The target was a 4-oxalocrotonate tautomerase domain-containing protein from Photobacterium.

Target sequence: MPLISIKALPFDPQIEIDSVLKSLSEKIAIQCQIDREHIMITWEWLSYEHYVHHGAVVDKQQQGSHPVLIELIAPNYYSHENIKFLMELIATDISLNLPINRNNIFISYTPAYSEGIYDQGHVVNWEDN

Starting minibinder sequence: SKEDEYIKNVVELLGEQVAEVNKNGKISPKEQKELFVKLLKKYFKLLAVNPSEFNGITVFVFLSKKGKKVFVLIKEDEKKNEIKWDYVIQNP

The predicted pose of the binder on its target:
């Protein structure tokens, strides 16, 4: 059930993001043994002048800044080792697919707790009641 | 860890060997990928090959002798007549 939310500054050249996201979903499903229908990935372009780092507006991909911001939400039953592997896989696949350096990528993991997710029409519970 | 450093050194050395072979006799990106995998198999056991339906990045899953998984991601770059690659080690 991972939700991966990506915000990024535009690149030169332009790339079809849908194929990048489909490939990332595929790699996560296969390599992490997660059902593909439980993987959600979103992409948002950051507008010109809508990103600040080091006290300055950053409007392009450059070394020493993090203009690719990723939030990874996954259930708290994922082990620490599995979360570390997942973050490494995401960063590696993105940097190979896109003209960006691994150093441009920032990933934050936010654990989800039982009864903290609404999905498929109900509040989801993964603890023994 | 010592095993992670060993894996890093092997993967990087073999990647350099592929680049050297390409420099001397120019082989296709597909042949470079096949050579890289052939060399890696001398050090690690190949468990799986996962090509992508959506891009040119294939994931090769290897097992080190000490039981760590090594995921080698390889992309063919036809424009530059080379391969791009990177790897991820699964730590226990």
């Amino acid at each position: 059930m991972p939700l991966i939310s990506i915000k990024a500054l535009p690149f030169d050249p332009q790339i079809e993001i849908d194929s990048v996201l489909k490939s990332l979903s595929e790699k996560i499903a296969i390599q992490c043994q997660i059902d593909r229908e439980h993987i959600m990935i979103t992409w948002e372009w950051l507008s010109y002048e809508h990103y600040v780092h080091h006290g300055a507006v950053v409007d392009k991909q450059q070394q020493g800044s993090h203009p690719v911001l990723i939030e990874l939400i996954a259930p708290n039953y994922y082990s620490h080792e599995n979360i570390k592997f997942l973050m490494e896989l995401i960063a590696t696949d993105i940097s190979l697919n896109l003209p960006i350096n691994r150093n441009n990528i920032f990933i934050s993991y936010t654990p989800a707790y039982s009864e903290g997710i609404y999905d498929q029409g109900h509040v989801v519970n993964w603890e023994d009641n | 860890s010592k095993e992670d450093e060993y894996i890093k050194n092997v993967v990087e050395l073999l990647g350099e060997q592929v680049a050297e072979v390409n420099k001397n006799g120019k082989i296709s990106p597909k042949e470079q990928k096949e050579l890289f995998v052939k060399l890696l198999k001398k050090y690690f056991k190949l468990l799986a090959v996962n090509p992508s339906e959506f891009n040119g990045i294939t994931v090769f899953v290897f097992l080190s002798k000490k039981g760590k998984k090594v995921f080698v991601l390889i992309k063919e770059d036809e424009k530059k007549n080379e391969i791009k690659w990177d790897y991820v080690i699964q730590n226990p």

All structures and effects on binding described here were computed predictions, not measurements.

## Mutant 1: F54E+K75Y

With F54E+K75Y, binding was predicted to be strongly disfavoured relative to the starting design, the first baseline. Binder loop residue F54 had rested against target K22, S23 and E26, while K75, on binder strand 3, had hydrogen-bonded to the backbone of target L96. The mutant could not be placed reliably. Trading a ring for a negative charge beside target E26 may have hurt, but neither substitution was tested alone.

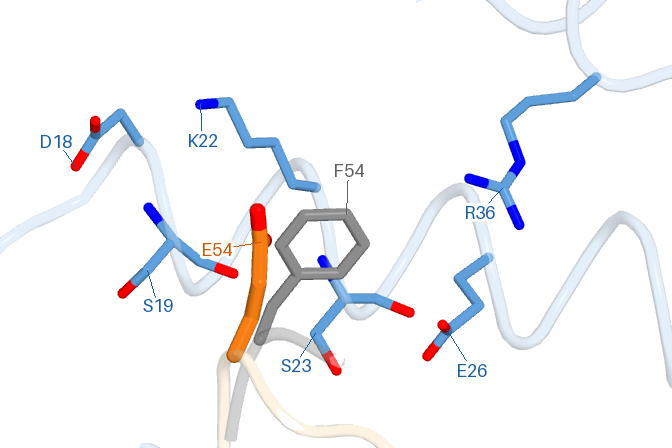
F54E overlaid on the earlier pose, with the old side chain gray, the new one orange, and target residues including K22, S23 and E26 blue. Throughout, dashed lines are the polar contacts of just the one model drawn; only those that persist from model to model count as bonds in the text.

## Mutant 2: F71K

For F71K, predicted binding was greatly weakened relative to the baseline. F71, on binder strand 3, had lain against target Q31 and F85, and no dependable pose remained. A flexible, charged lysine was probably a poor replacement for a ring beside the target's phenylalanine.

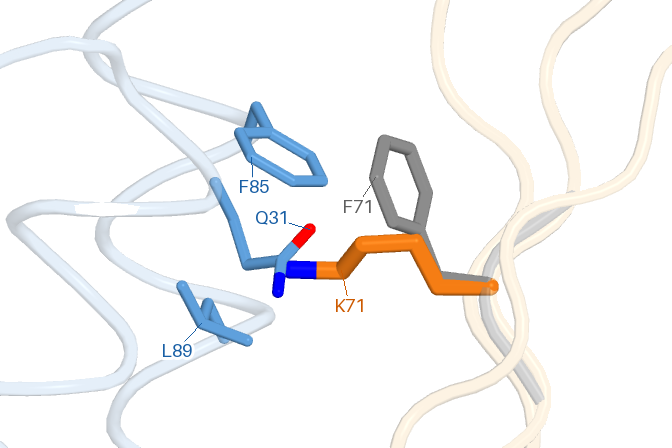
F71K overlaid on the earlier pose, near target Q31, F85 and L89.

## Mutant 3: N55S

N55S was predicted to stabilize the complex and became the baseline. The binder's loop asparagine had hydrogen-bonded to target S23 and N97. Serine kept only the S23 bond, but binder L73 gained contact with target K27. The shorter side chain may have let neighbouring surfaces settle together.

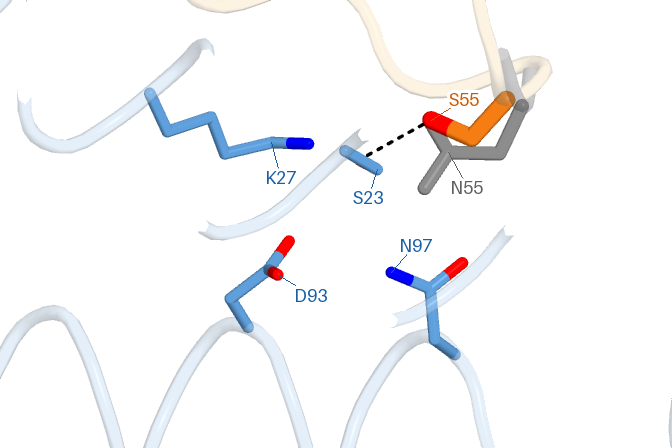
N55S with target S23, K27, D93 and N97.

## Mutant 4: S55H+F71W

S55H+F71W was predicted to perform far worse than the baseline. Binder S55 had bonded to target S23, and binder F71 had touched target Q31 and F85; the mutant's placement was uncertain. Both substitutions added bulk, so crowding at either site was plausible.

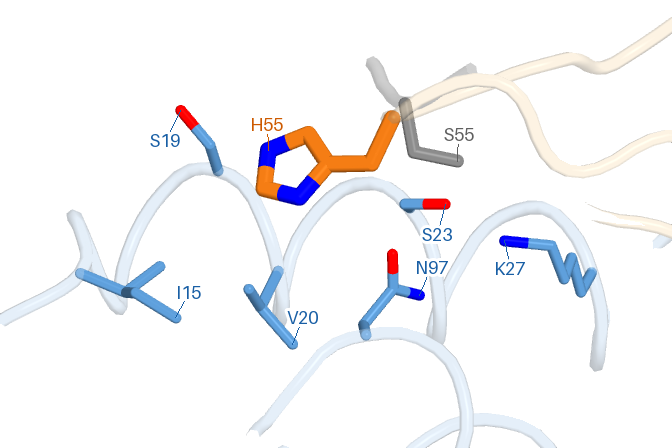
S55H with target residues including S23, K27 and N97.

## Mutant 5: V59T

Under V59T, the modelled interaction was disfavoured relative to the baseline. V59, on binder strand 2, had nestled against target K27 and Q31. Threonine held no lasting contact, and the binder adopted a different pose. Since the two side chains are similar in shape, exchanging a methyl for a hydroxyl probably spoiled a nonpolar contact.

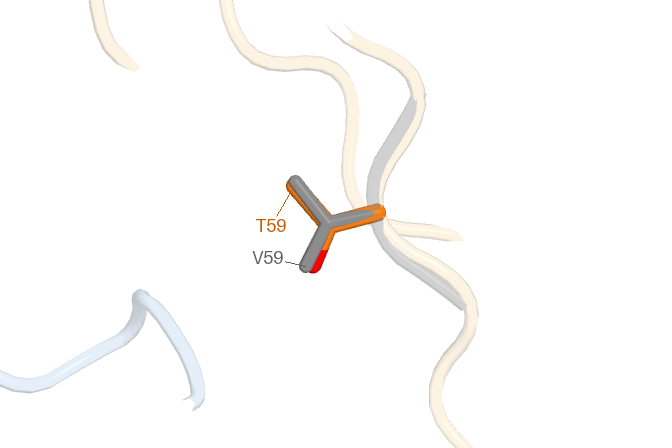
V59T, with the old binder overlaid on the new pose and no target residue close enough to draw.

## Mutant 6: D86Y

The prediction for D86Y was much weaker binding than the baseline. D86, on binder strand 4, had touched target T92 and formed a salt bridge with target R102. No convincing pose emerged with tyrosine, possibly because a neutral ring could not replace that charge pair.

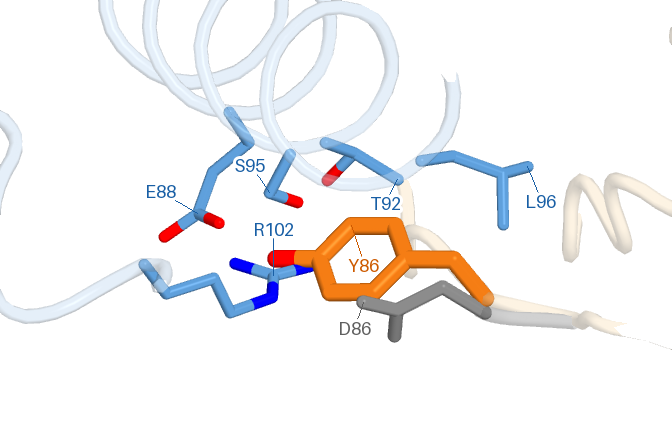
D86Y overlaid on the earlier pose, near target T92, L96 and R102.

## Mutant 7: K75I

K75I was predicted to destabilize the complex severely. In the baseline, binder K75 only grazed target L96 and N97, yet isoleucine left the binder without a reliable placement. Such light contacts did not explain so large a loss.

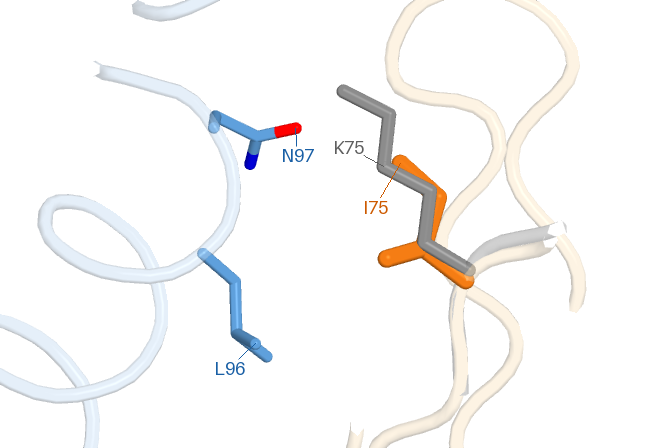
K75I with target L96 and N97.

## Mutant 8: K75F

K75F performed far worse than the baseline in the prediction. Replacing the binder lysine that brushed target L96 and N97 again left the pose unresolved. Together with the isoleucine result, this suggested that the position preferred a charged or flexible side chain to a hydrophobic one.

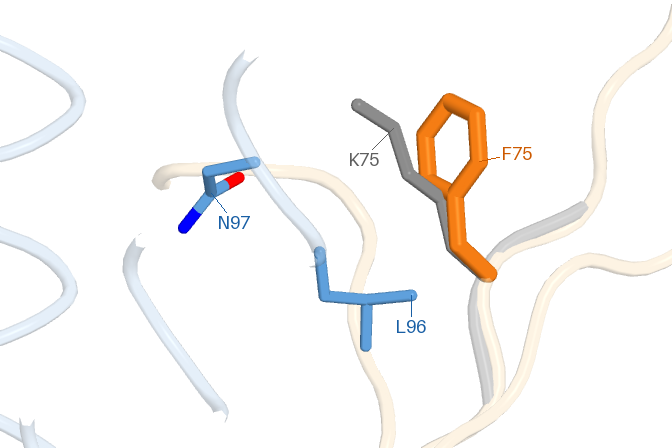
K75F overlaid on the earlier pose, near target L96 and N97.

## Mutant 9: L13G+V59T

With L13G+V59T, binding was expected to be less favourable than for the baseline. Position 13, in binder helix 1, had no stable target contact before or after, while binder T59 again lost valine's contacts with target K27 and Q31. Glycine can loosen a helix, but V59T had already been harmful alone and may have accounted for the result.

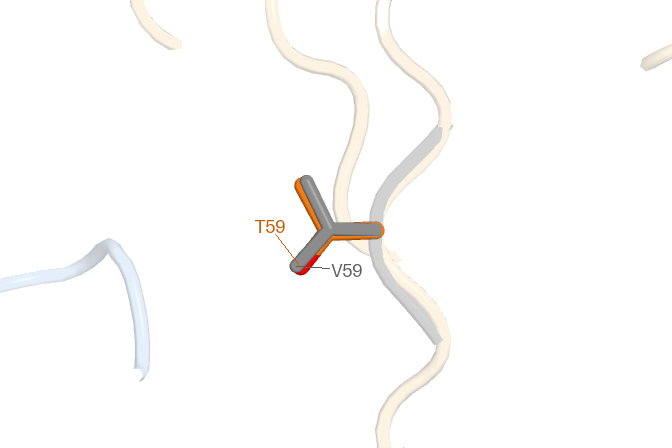
V59T in the double mutant, with the old binder overlaid on the new pose and no target residue within drawing range.

## Mutant 10: N91R

For N91R, computed binding fell far below the baseline. Binder loop residue N91 had made only glancing contact with target E81 and K84, and the mutant had no trustworthy pose. Arginine's length or its repulsion by target K84 may have mattered, but the contacts left the cause unclear.

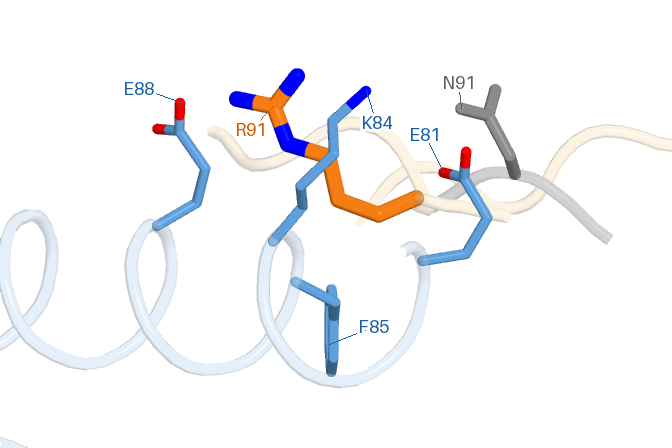
N91R overlaid on the earlier pose, near target E81, K84, F85 and E88.

## Mutant 11: V88I

V88I stabilized the modelled complex and joined N55S in the baseline. On binder strand 4, valine had sat against target F85, E88 and T92. Isoleucine kept those contacts and also reached target L89, so its extra carbon probably filled hydrophobic space along the target helix.

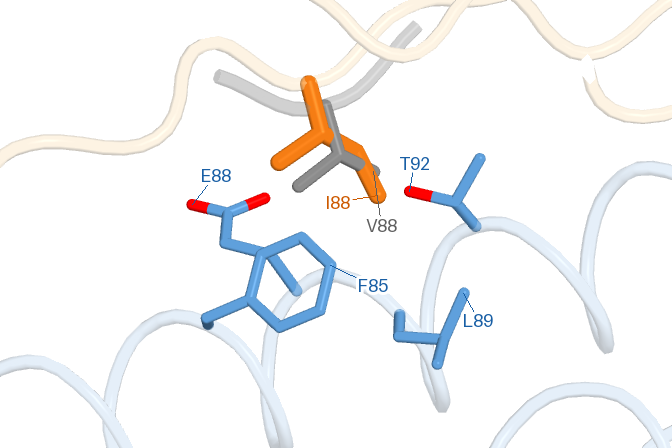
V88I with target F85, E88, L89 and T92.

## Mutant 12: S52E+D86Y

S52E+D86Y was predicted to perform worse than the new baseline. Binder loop residue S52 had hydrogen-bonded to target E26. Glutamate instead leaned on target E26 and K27, bonded to S23 and formed a salt bridge with K27, but approached the like charge of target D93. Binder Y86 still touched target T92, L96 and R102, exchanging the R102 salt bridge for a hydrogen bond to target S95.

Elsewhere, binder K75 gained a bond to target N97, binder E53 lost both its backbone bond and its like-charge approach to target E26, and binder I88 lost target T92. The new contacts apparently did not repay the losses, although the substitutions' shares could not be separated.

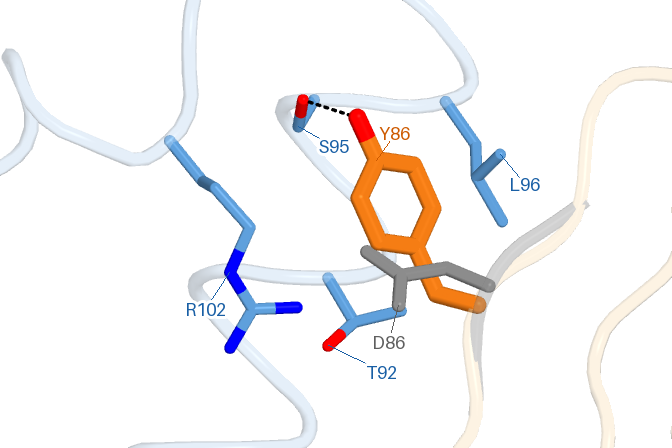
D86Y with target T92, S95, L96 and R102.

## Mutant 13: F54H+I88L

Under F54H+I88L, the predicted interaction was disfavoured relative to the baseline. Binder H54 still met target K22, S23 and E26, and binder L88 still met target F85, E88, L89 and T92. The unchanged partners offered no explanation, though a more polar ring or differently branched chain might have fitted less snugly.

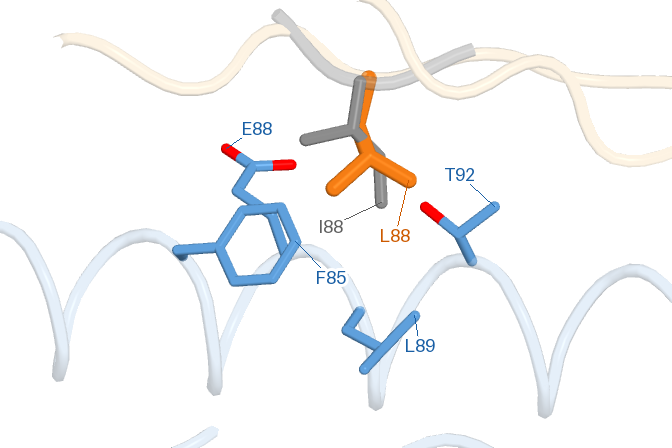
I88L with target F85, E88, L89 and T92.

## Mutant 14: S52T+K84M

For S52T+K84M, predicted binding was sharply weakened relative to the baseline. Binder S52 had bonded to target E26, while K84, on binder strand 4, had touched target L96 and hydrogen-bonded to the backbone of target S95. The mutant lacked a credible pose. Methionine cannot donate lysine's hydrogen bond, and threonine might have crowded the loop, so either could have contributed.

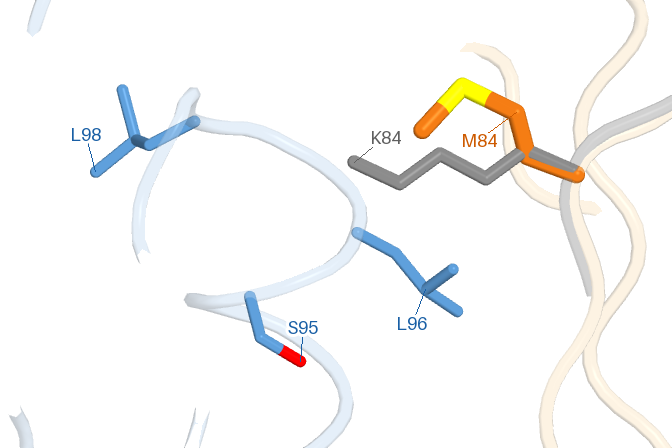
K84M overlaid on the earlier pose, near target S95, L96 and L98.

## Mutant 15: S52K

S52K was computed to destabilize the complex greatly. Despite its opposite charge, lysine formed no pair with target E26 or any other persistent target contact. Serine's hydrogen bond disappeared, as did the backbone bond between binder E53 and target E26. The small serine probably held this loop in a suitable geometry.

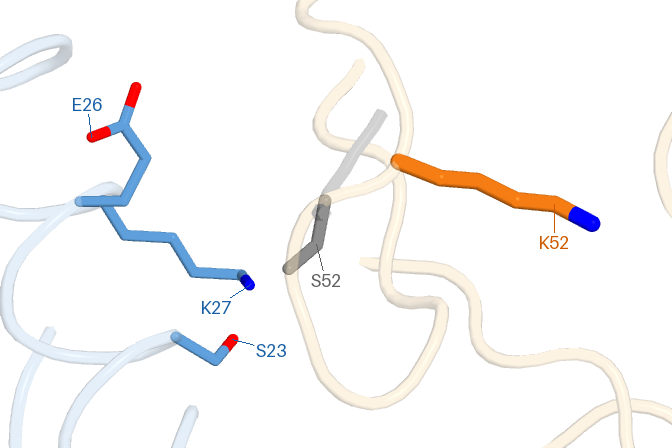
S52K with target S23, E26 and K27.

## Mutant 16: I57V+F71H

I57V+F71H was predicted to outperform the baseline and was kept. On binder strand 2, V57 preserved isoleucine's contacts with target K27 and L96. Binder H71 stayed against target F85 and now hydrogen-bonded to target Q31, while binder N91 gained packing and a hydrogen bond with target E81. Histidine's compact, polar ring plausibly suited both its neighbours, but neither substitution could be credited alone.

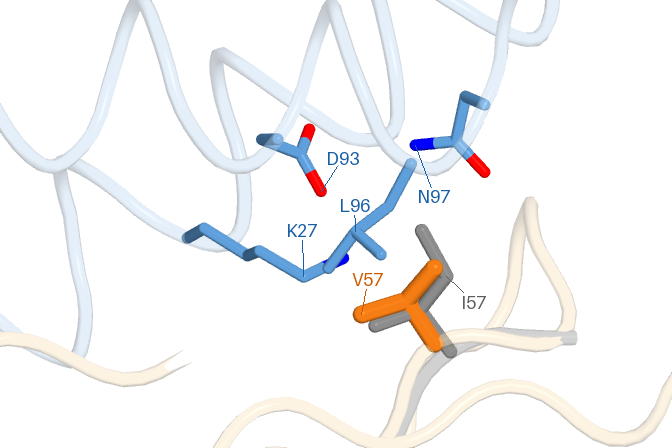
I57V with target K27, D93, L96 and N97.

## What the predictions favoured

The best design overall carried N55S+I57V+F71H+V88I. It ranked far above the start in predicted binding, with a confidently modelled interface.

Final sequence: SKEDEYIKNVVELLGEQVAEVNKNGKISPKEQKELFVKLLKKYFKLLAVNPSEFSGVTVFVFLSKKGKKVHVLIKEDEKKNEIKWDYIIQNP

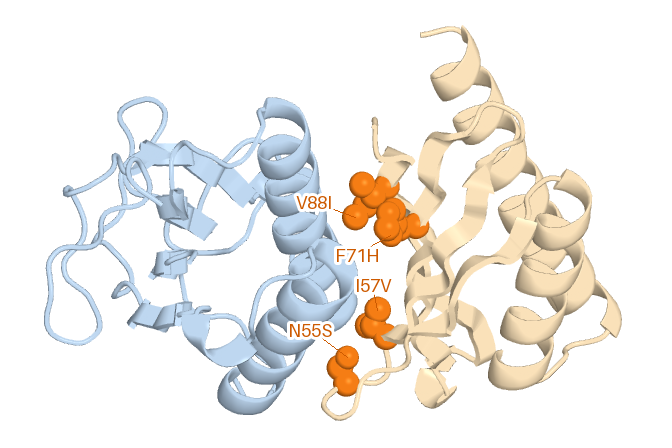
The whole final complex, with the target pale blue, the binder pale orange and side chains that differ from the start as orange spheres.

The predictions favoured binder strands that laid nonpolar side chains across the target's helices: V57 and V59 by target K27, L73 by target T92 and L96, and I88 by target F85 and L89. Rings suited binder position 54, as phenylalanine, and position 71, where the best design had histidine.

Around these, the preferred contacts were polar. Small serines at binder positions 52 and 55 bonded to target E26 and to target S23 and K27, respectively. Binder D86 paired with target R102, binder K84 bonded to the backbone of target L96, and binder N50 and N91 bonded to target Q31 and E81, respectively.

In the binder, the predictions argued against lysine at 52 or 71, threonine at 59, hydrophobic residues at 75, tyrosine at 86 and arginine at 91. They favoured modest changes in size that preserved the nonpolar packing, the hydrogen bonds to target E26 and the salt bridge to target R102.